Side-chain replacements in a nanobody against a bacterial DUF1820 protein

Target, a bacterial DUF1820 domain-containing protein: MTGKTLYRVTFLSHGKVYALYARQVESGRLWGFVEVSDLVFDIHDGLVVDPTEERLRDEFAGTRTLHLPMQSVLRVEEVEKKGPSAIRDATTGEAVVTPFPVPARPR

Starting nanobody, numbered sequentially along its chain: EVQLLESGGGEVQPGGSLRLSCAASGFFSSSGRMSWYRQAPGKQREWVSVIVGNFLTFYAESVKGRFTISRDNAKNTLYLQMSSLRAEDTAVYYCAKVRVDGGDVTGYWGQGTLVTVKP

Backbone model:
């Protein structure tokens, strides 16, 4: 959509490295925190959905603002288009949700 | 592998200014976390500032308002603009591409550049 910047935020949480998309990223009201809000998940109108996208949407369902300690934020990119969201083990780098063929889901 | 090389250190009077540079090579992530640390004689290395992406900046309380971190991704260069320098800012300053996890700091460090603020 026009008018808003899209960010890809990479952060460490509970031994995992997350990459999420959001339209707002700023220094938080609490010193030393980053506020990430308006999270974006790639949920296409009844089409095939990446299991990782579904997992992350469900994990952050109901979250208006994600408050991250500044030490946990590894990377912030301003991007033109959403790419894949991700979650990986921080030690091994292996995907936490192993992609597998996912049939089209009715919506 | 990432190689980091600091420059711009030197001697300065109190209240003076210096700009430190850190040239990065072998480094492809222009949106990641880059930091400055410093180590005064006889003291442990301490965090000074961090930039994440091009705009999220944080500073140690002791330097807030006096130091500005920035980066030029086209040049793979990190900067620290220091102003209103004080004697307690005397230290070797290190550029770092590091990750902090439960108190552990791991990653790549430069060799350091000495800043001396003479009373």
């Amino acid at each position: 959509m026009t008018g808003k910047t899209l960010y890809r935020v990479t952060f460490l949480s509970h031994g995992k490295v997350y990459a999420l998309y959001a339209r707002q990223v700023e220094s938080g009201r609490l010193w030393g925190f980053v506020e990430v809000s308006d999270l974006v998940f790639d949920i296409h109108d009844g089409l095939v959905v990446d299991p990782t996208e579904e997992r992350l949407r469900d994990e952050f369902a109901g979250t208006r603002t994600l408050h991250l300690p500044m030490q946990s934020v590894l990377r912030v990119e301003e991007v033109e288009k959403k790419g894949p969201s991700a979650i990986r083990d921080a030690t091994t780098g292996e995907a936490v949700v192993t992609p597998f063929p996912v049939p089209a889901r009715p919506r | 592998e990432v190689q980091l090389l600091e420059s711009g250190g030197g001697e300065v009077q109190p209240g003076g200014s210096l700009r430190l540079s850190c040239a990065a090579s072998g480094f492809f992530s222009s949106s990641g976390r880059m930091s400055w640390y410093r180590q005064a004689p006889g003291k442990q290395r301490e965090w000074v500032s961090v930039i994440v992406g091009n705009f999220l900046t944080f500073y140690a309380e002791s330097v807030k308002g006096r130091f500005t971190i920035s980066r030029d991704n086209a040049k793979n260069t990190l900067y620290l603009q220091m102003s209103s320098l004080r004697a307690e800012d005397t230290a070797v300053y290190y550029c770092a591409k590091v990750r902090v996890d439960g108190g552990d700091v791991t990653g790549y460090w430069g060799q350091g550049t000495l800043v001396t603020v003479k009373p």

All structures and binding outcomes here are computed predictions, and none is a laboratory measurement.

1. With the starting nanobody as the template, what does G53E + F55Y do in CDR2? Result: The pair is predicted to diminish binding greatly. In the template, Gly53 just grazes target Val76, while Phe55 rests against target Tyr7, Val25 and Val76. The variant cannot be placed reliably on the target, so its contacts are unknown. A glutamate may crowd the space beside Val76, or the tyrosine hydroxyl may suit this nonpolar patch poorly. The template is kept.

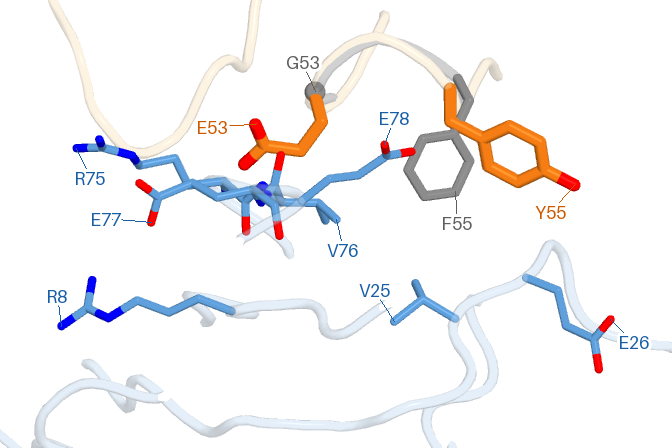
G53E + F55Y overlaid on the template's pose near target Val25, Arg75 and Val76, with old side chains gray, new ones orange and target residues blue. In every panel, a dashed line is a polar contact in that particular model; the text follows the consensus of the predictions, so the two can differ.

2. How does the nanobody fare with R33E + L56F, in CDR1 and CDR2? Result: Predicted affinity is far lower, and both replacements are dropped. Binder Arg33 hydrogen-bonds to the backbone of target Met70 and Val73, lies against Gln71 and Leu74, and pairs its own backbone with that of Leu74. Binder Leu56 sits among target Val25, Glu26, Val34 and Val76. No dependable pose emerges for the variant. Glutamate cannot donate hydrogen bonds to backbone carbonyls as arginine does, and phenylalanine may be too bulky at position 56, so either could be responsible.

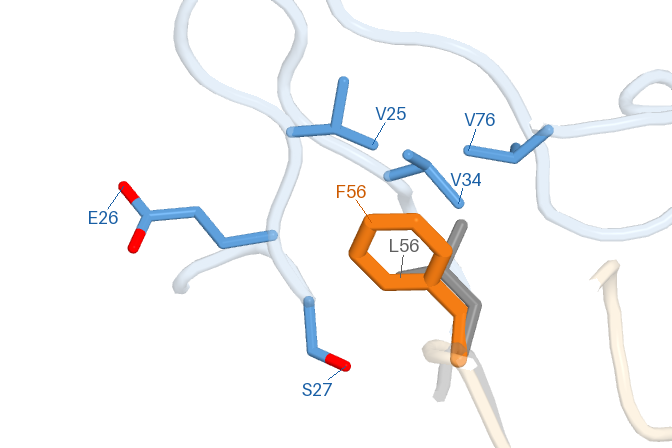
L56F overlaid on the template's pose beside target Val25, Glu26, Val34 and Val76.

3. What follows from S31R + R33H, both in CDR1? Result: The combination is computed to be strongly unfavorable, so the template stays. Binder Ser31 hydrogen-bonds to target Arg75, pairs backbones with Val76 and touches Glu77. An arginine here would bring a positive charge close to Arg75, while histidine at position 33 may be too short to reach the partners of Arg33. Both explanations are inferences, since the variant's placement is uncertain.

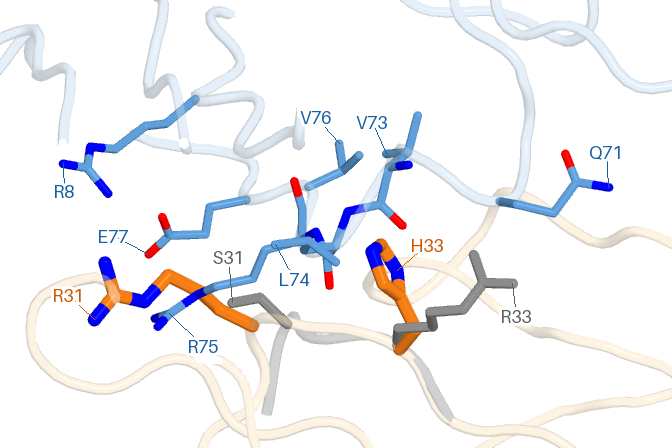
S31R + R33H overlaid on the template's pose along target Val73, Leu74, Arg75, Val76 and Glu77.

4. What is the effect of L56H + F58V in CDR2? Result: It is predicted to be very harmful and is not retained. Binder Phe58 covers target Gly32, Phe33, Val34 and Met70, next to the valine-rich patch that holds Leu56. Histidine adds polarity and valine offers less reach, which together could undermine this hydrophobic contact. The variant has no reliable pose, and the two effects cannot be separated.

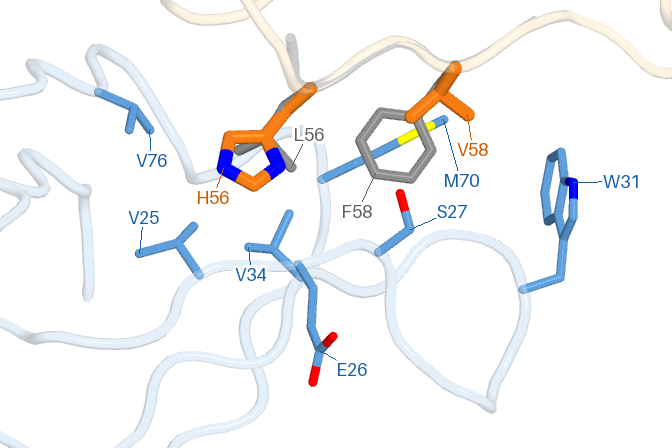
L56H + F58V overlaid on the template's pose near target Val25, Val34, Met70 and Val76.

5. How does R33F + F58N compare with the template? Result: It is predicted to diminish binding sharply and is set aside. Phenylalanine at binder position 33 has no side-chain donors for the backbone of target Met70 and Val73. Asparagine at 58 puts a small polar amide where a ring lies against target Val34 and Met70. Either mismatch could explain why no clear binding arrangement is found.

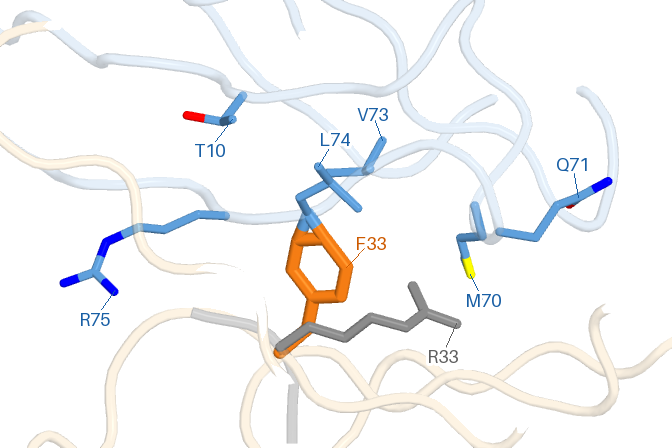
R33F with target Met70, Gln71, Val73 and Leu74.

6. What does R33S do on its own? Result: Predicted affinity is lower, and Arg33 remains. The variant's pose is unresolved, but serine is probably too short to bridge to target Met70 and Val73 or to cover Gln71 and Leu74. This single replacement points to the arginine side chain itself, since serine could in principle still form the backbone pairing with target Leu74.

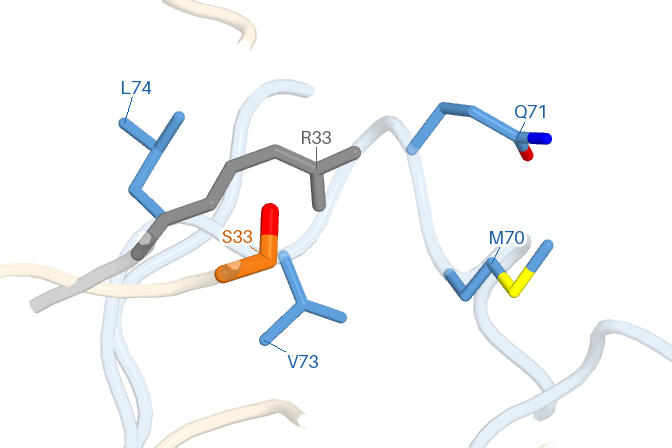
R33S beside target Met70, Gln71, Val73 and Leu74.

7. What happens with F55W in CDR2? Result: The replacement is computed to be unfavorable, and Phe55 stays. Tryptophan remains aromatic but is larger and carries a polar NH. The site formed by target Tyr7, Val25 and Val76 may fit a single ring better, although there is no trustworthy model of the new contacts to confirm this.

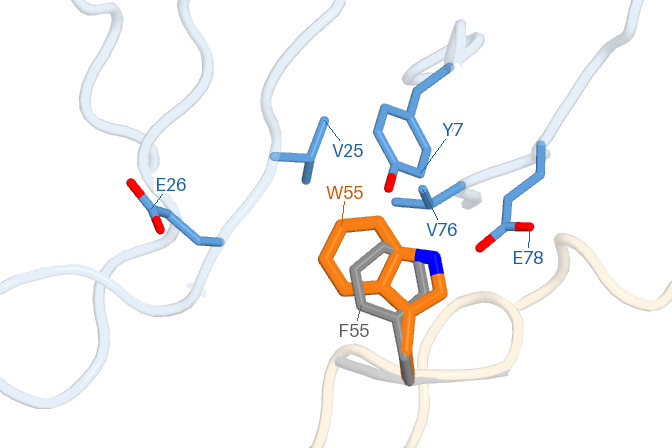
F55W overlaid on the template's pose beside target Tyr7, Val25 and Val76.

8. What comes of F58R + D101N, in CDR2 and CDR3? Result: The pair is predicted to be highly harmful and is discarded. Arginine would put a charge where binder Phe58 meets target Val34 and Met70, which is costly if it is shielded from water. Asparagine removes the charge of binder Asp101, which touches target Leu12. The variant has no settled placement, and neither replacement can be blamed alone.

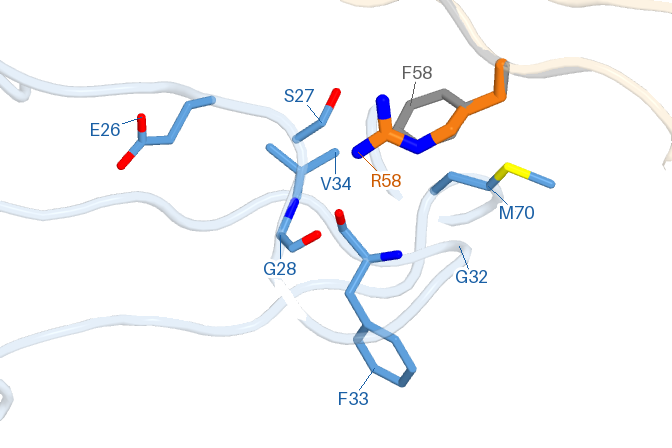
F58R overlaid on the template's pose near target Gly32, Phe33, Val34 and Met70.

9. How does R33L + L56F turn out? Result: It is computed to be very unfavorable, leaving the template as it is. Leucine could mimic the nonpolar stem of binder Arg33, but not its hydrogen bonds to target Met70 and Val73. Phe56 might crowd target Val25 and Val34, yet as in trial 2 it comes with the loss of Arg33, so its own effect is unknown. The new contacts cannot be assigned.

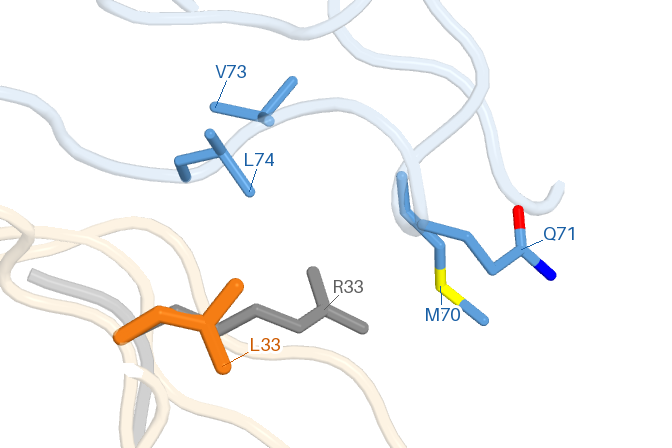
R33L overlaid on the template's pose near target Met70, Gln71, Val73 and Leu74.

10. What about S31M + R33L in CDR1? Result: Predicted affinity is much lower, and neither replacement is kept. Two nonpolar side chains take the place of binder residues that hydrogen-bond to target Arg75, Met70 and Val73. Losing those directional bonds could leave the loop poorly anchored, which would fit the lack of a well-defined pose.

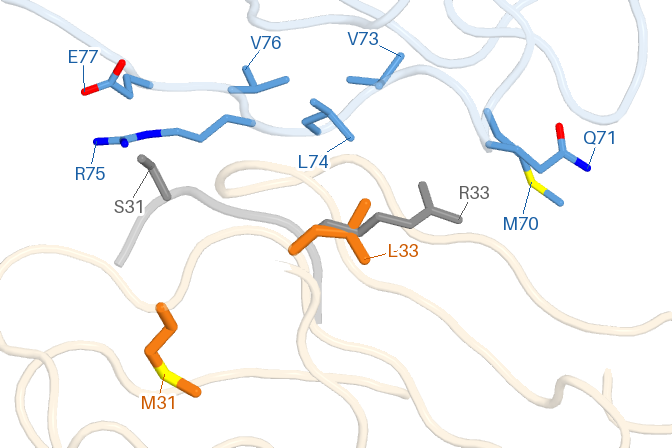
S31M + R33L overlaid on the template's pose near target Met70, Val73, Arg75 and Glu77.

11. What does D101A do in CDR3? Result: It is predicted to diminish binding, so Asp101 is retained. The aspartate's contact with target Leu12 does not readily explain this, since alanine should be a compatible neighbor for leucine. Aspartate may help shape the loop, but the variant is too uncertainly placed to tell.

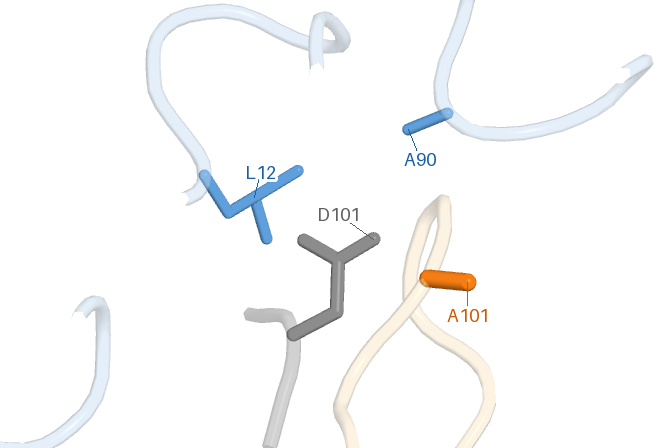
D101A overlaid on the template's pose with target Leu12 and Ala90.

12. How does S31Q + V52I, in CDR1 and CDR2, affect the design? Result: The pair is predicted to boost binding and becomes the template. Binder Gln31 gives up serine's hydrogen bond to target Arg75, keeps the backbone pairing with Val76, and lies against Val76 and Glu77. Binder Ile52 retains valine's contacts with target Arg75 and Val76 and also reaches Val73, while Leu56 loses touch with Val76. Fuller packing along this target strand plausibly outweighs the losses, though the credit cannot be divided.

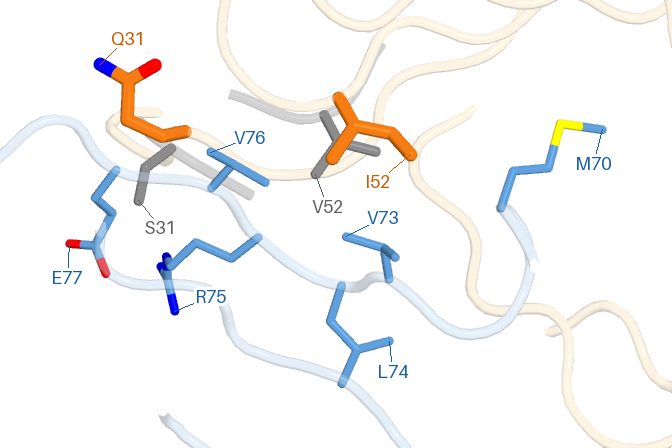
S31Q + V52I beside target Val73, Arg75, Val76 and Glu77.

13. What is the outcome of S29D in CDR1? Result: Predicted affinity is far higher, and this variant is the new template. Binder Ser29 has no consistent target partner, whereas Asp29 lies against target Arg75 and forms a salt bridge with it. The pose also shifts: in CDR3, Val100 moves from target Gln71 to Leu74, Gly103 pairs backbones with target Thr91, and Asp104 hydrogen-bonds to that same threonine. The charge pair probably helps both directly and by favoring this new seating.

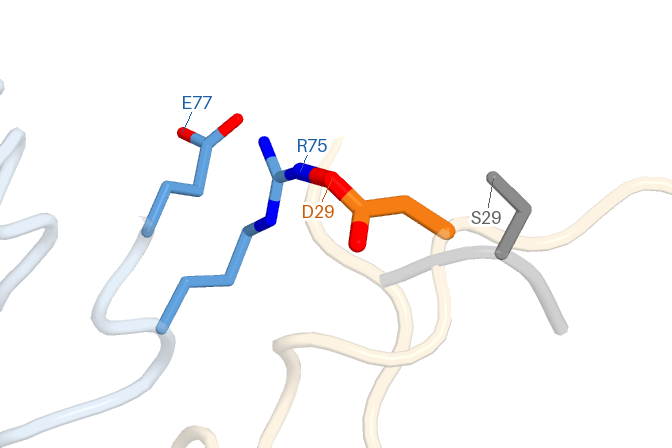
S29D near target Arg75 and Glu77, with the previous binder overlaid on the new pose.

14. What does G32A + V105T bring to CDR1 and CDR3? Result: It is predicted to be harmful and is not carried forward. Binder Ala32, like the glycine, only brushes target Leu74 and Arg75. Binder Thr105 trades valine's packing against target Leu74 for a backbone pairing with Val96. Binder Arg33 gains bonds to the backbone of target Gln71 and Val96, and binder Val98 meets Leu74, but Asp104 loses its bond to target Thr91. The gains may not repay the lost contacts, or alanine may restrict a backbone shape that glycine allows.

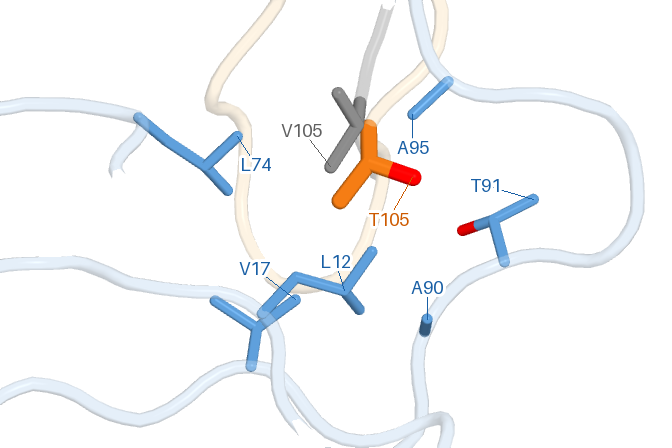
V105T among target Leu74, Ala90, Thr91 and Ala95.

15. How does F58L fare in CDR2? Result: It is predicted to be harmless, with essentially no change, and the template keeps Phe58. Leucine holds on to target Gly32 and Met70, releases Phe33 and Val34, and picks up Trp31. Elsewhere, binder Arg33 gains a bond to the backbone of target Gln71, and framework Trp47 parts from target Met70. A sizable hydrophobic side chain seems sufficient here, even without a ring.

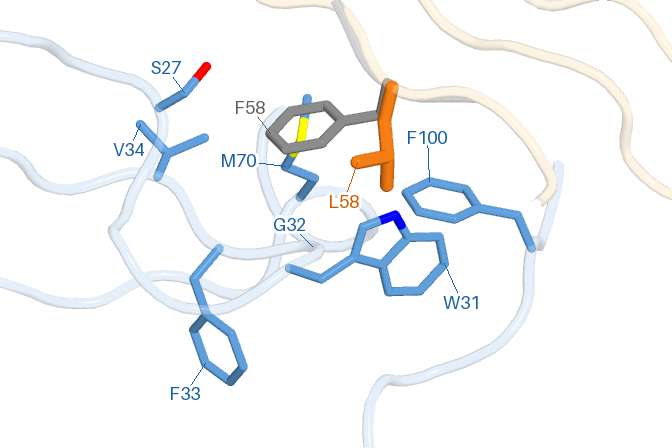
F58L with target Trp31, Gly32, Phe33, Val34 and Met70.

16. What follows from D29S + F58Y? Result: The pair is computed to be strongly unfavorable, and the template stands. Binder Ser29 offers target Arg75 a hydrogen bond in place of the salt bridge. Binder Tyr58 keeps phenylalanine's contacts and adds a bond to the backbone of target Phe33. The pose shifts, with binder Val100 returning from target Leu74 to Gln71, binder Arg99 engaging Leu74 and Ala90, and the Gly103 and Asp104 bonds to target Thr91 disappearing. This largely reverses trial 13, suggesting that losing Asp29 is the main cause, although Tyr58 is not tested alone.

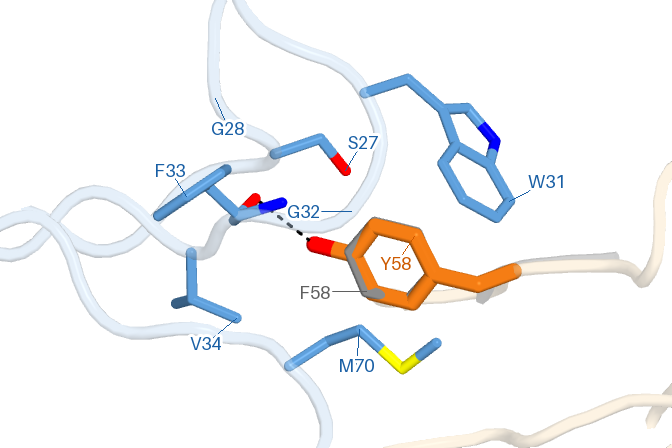
F58Y beside target Gly32, Phe33, Val34 and Met70.

17. What is the effect of F28T + G107E, in CDR1 and CDR3? Result: It is predicted to be helpful, and both replacements join the template. Binder position 28 has no lasting target contact before or after. Binder Gly107 only skims target Ala95 and Pro103, whereas Glu107 hydrogen-bonds to the side chain and backbone of target Thr98. Binder Tyr37 and Val50 now meet target Thr98 and Phe100 respectively, and Arg33 bonds to the backbone of target Gln71. Binder Gln31 loses its backbone pairing with target Val76, and Ile52 leaves Arg75. Glutamate may secure this target loop against the nanobody, but a contribution from Thr28 cannot be excluded.

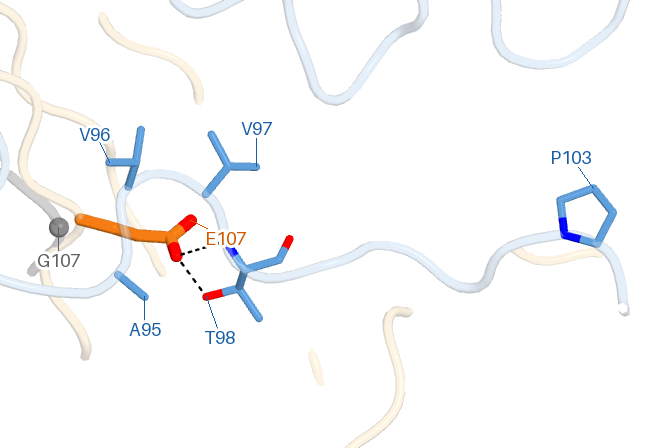
G107E near target Ala95, Val96, Thr98 and Pro103.

The best design overall carries F28T + S29D + S31Q + V52I + G107E, and its predicted affinity is far higher than that of the start. Its sequence is: EVQLLESGGGEVQPGGSLRLSCAASGFTDSQGRMSWYRQAPGKQREWVSVIIGNFLTFYAESVKGRFTISRDNAKNTLYLQMSSLRAEDTAVYYCAKVRVDGGDVTEYWGQGTLVTVKP

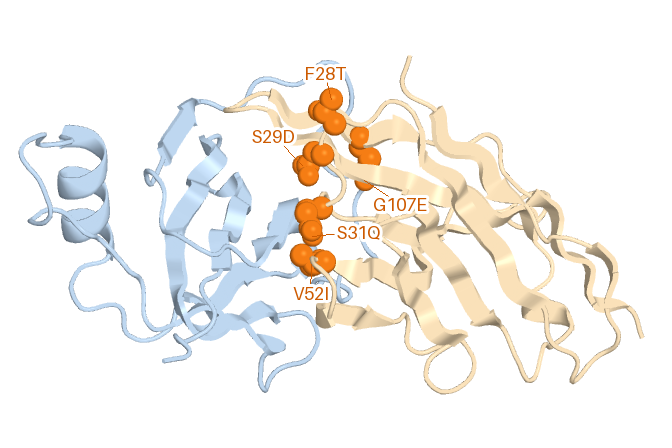
The whole final complex, with the target pale blue, the binder pale orange and the side chains that differ from the start as orange spheres.

What does this target want from a binder? The predictions favor polar anchors around the target segment from Met70 to Glu77. Aspartate at binder position 29, paired with target Arg75, gives the clearest gain from a single replacement. Arginine at 33 supplies long-reaching hydrogen bonds to the target backbone, and every variant lacking it fares worse.

They also favor hydrophobic CDR2 side chains of suitable size: Ile52 against target Met70, Val73 and Val76, Phe55 against Tyr7, Val25 and Val76, Leu56 against Val34, and phenylalanine or leucine at 58 against Met70. In the final model, binder valines 98, 100 and 105 gather around target Leu74, the CDR3 backbone pairs with target Thr91, and Glu107 bonds to target Thr98. Framework Tyr37, Trp47 and Trp109 add packing against that target loop. The support for Gln31 with Ile52, and for Thr28 with Glu107, comes only in pairs.

The predictions argue against removing Asp29 or Arg33, enlarging Phe55 to tryptophan, and trimming Asp101 to alanine. With less certainty, because the evidence comes from paired replacements, they also disfavor adding charge or polarity to the hydrophobic face of CDR2, and placing an arginine next to target Arg75.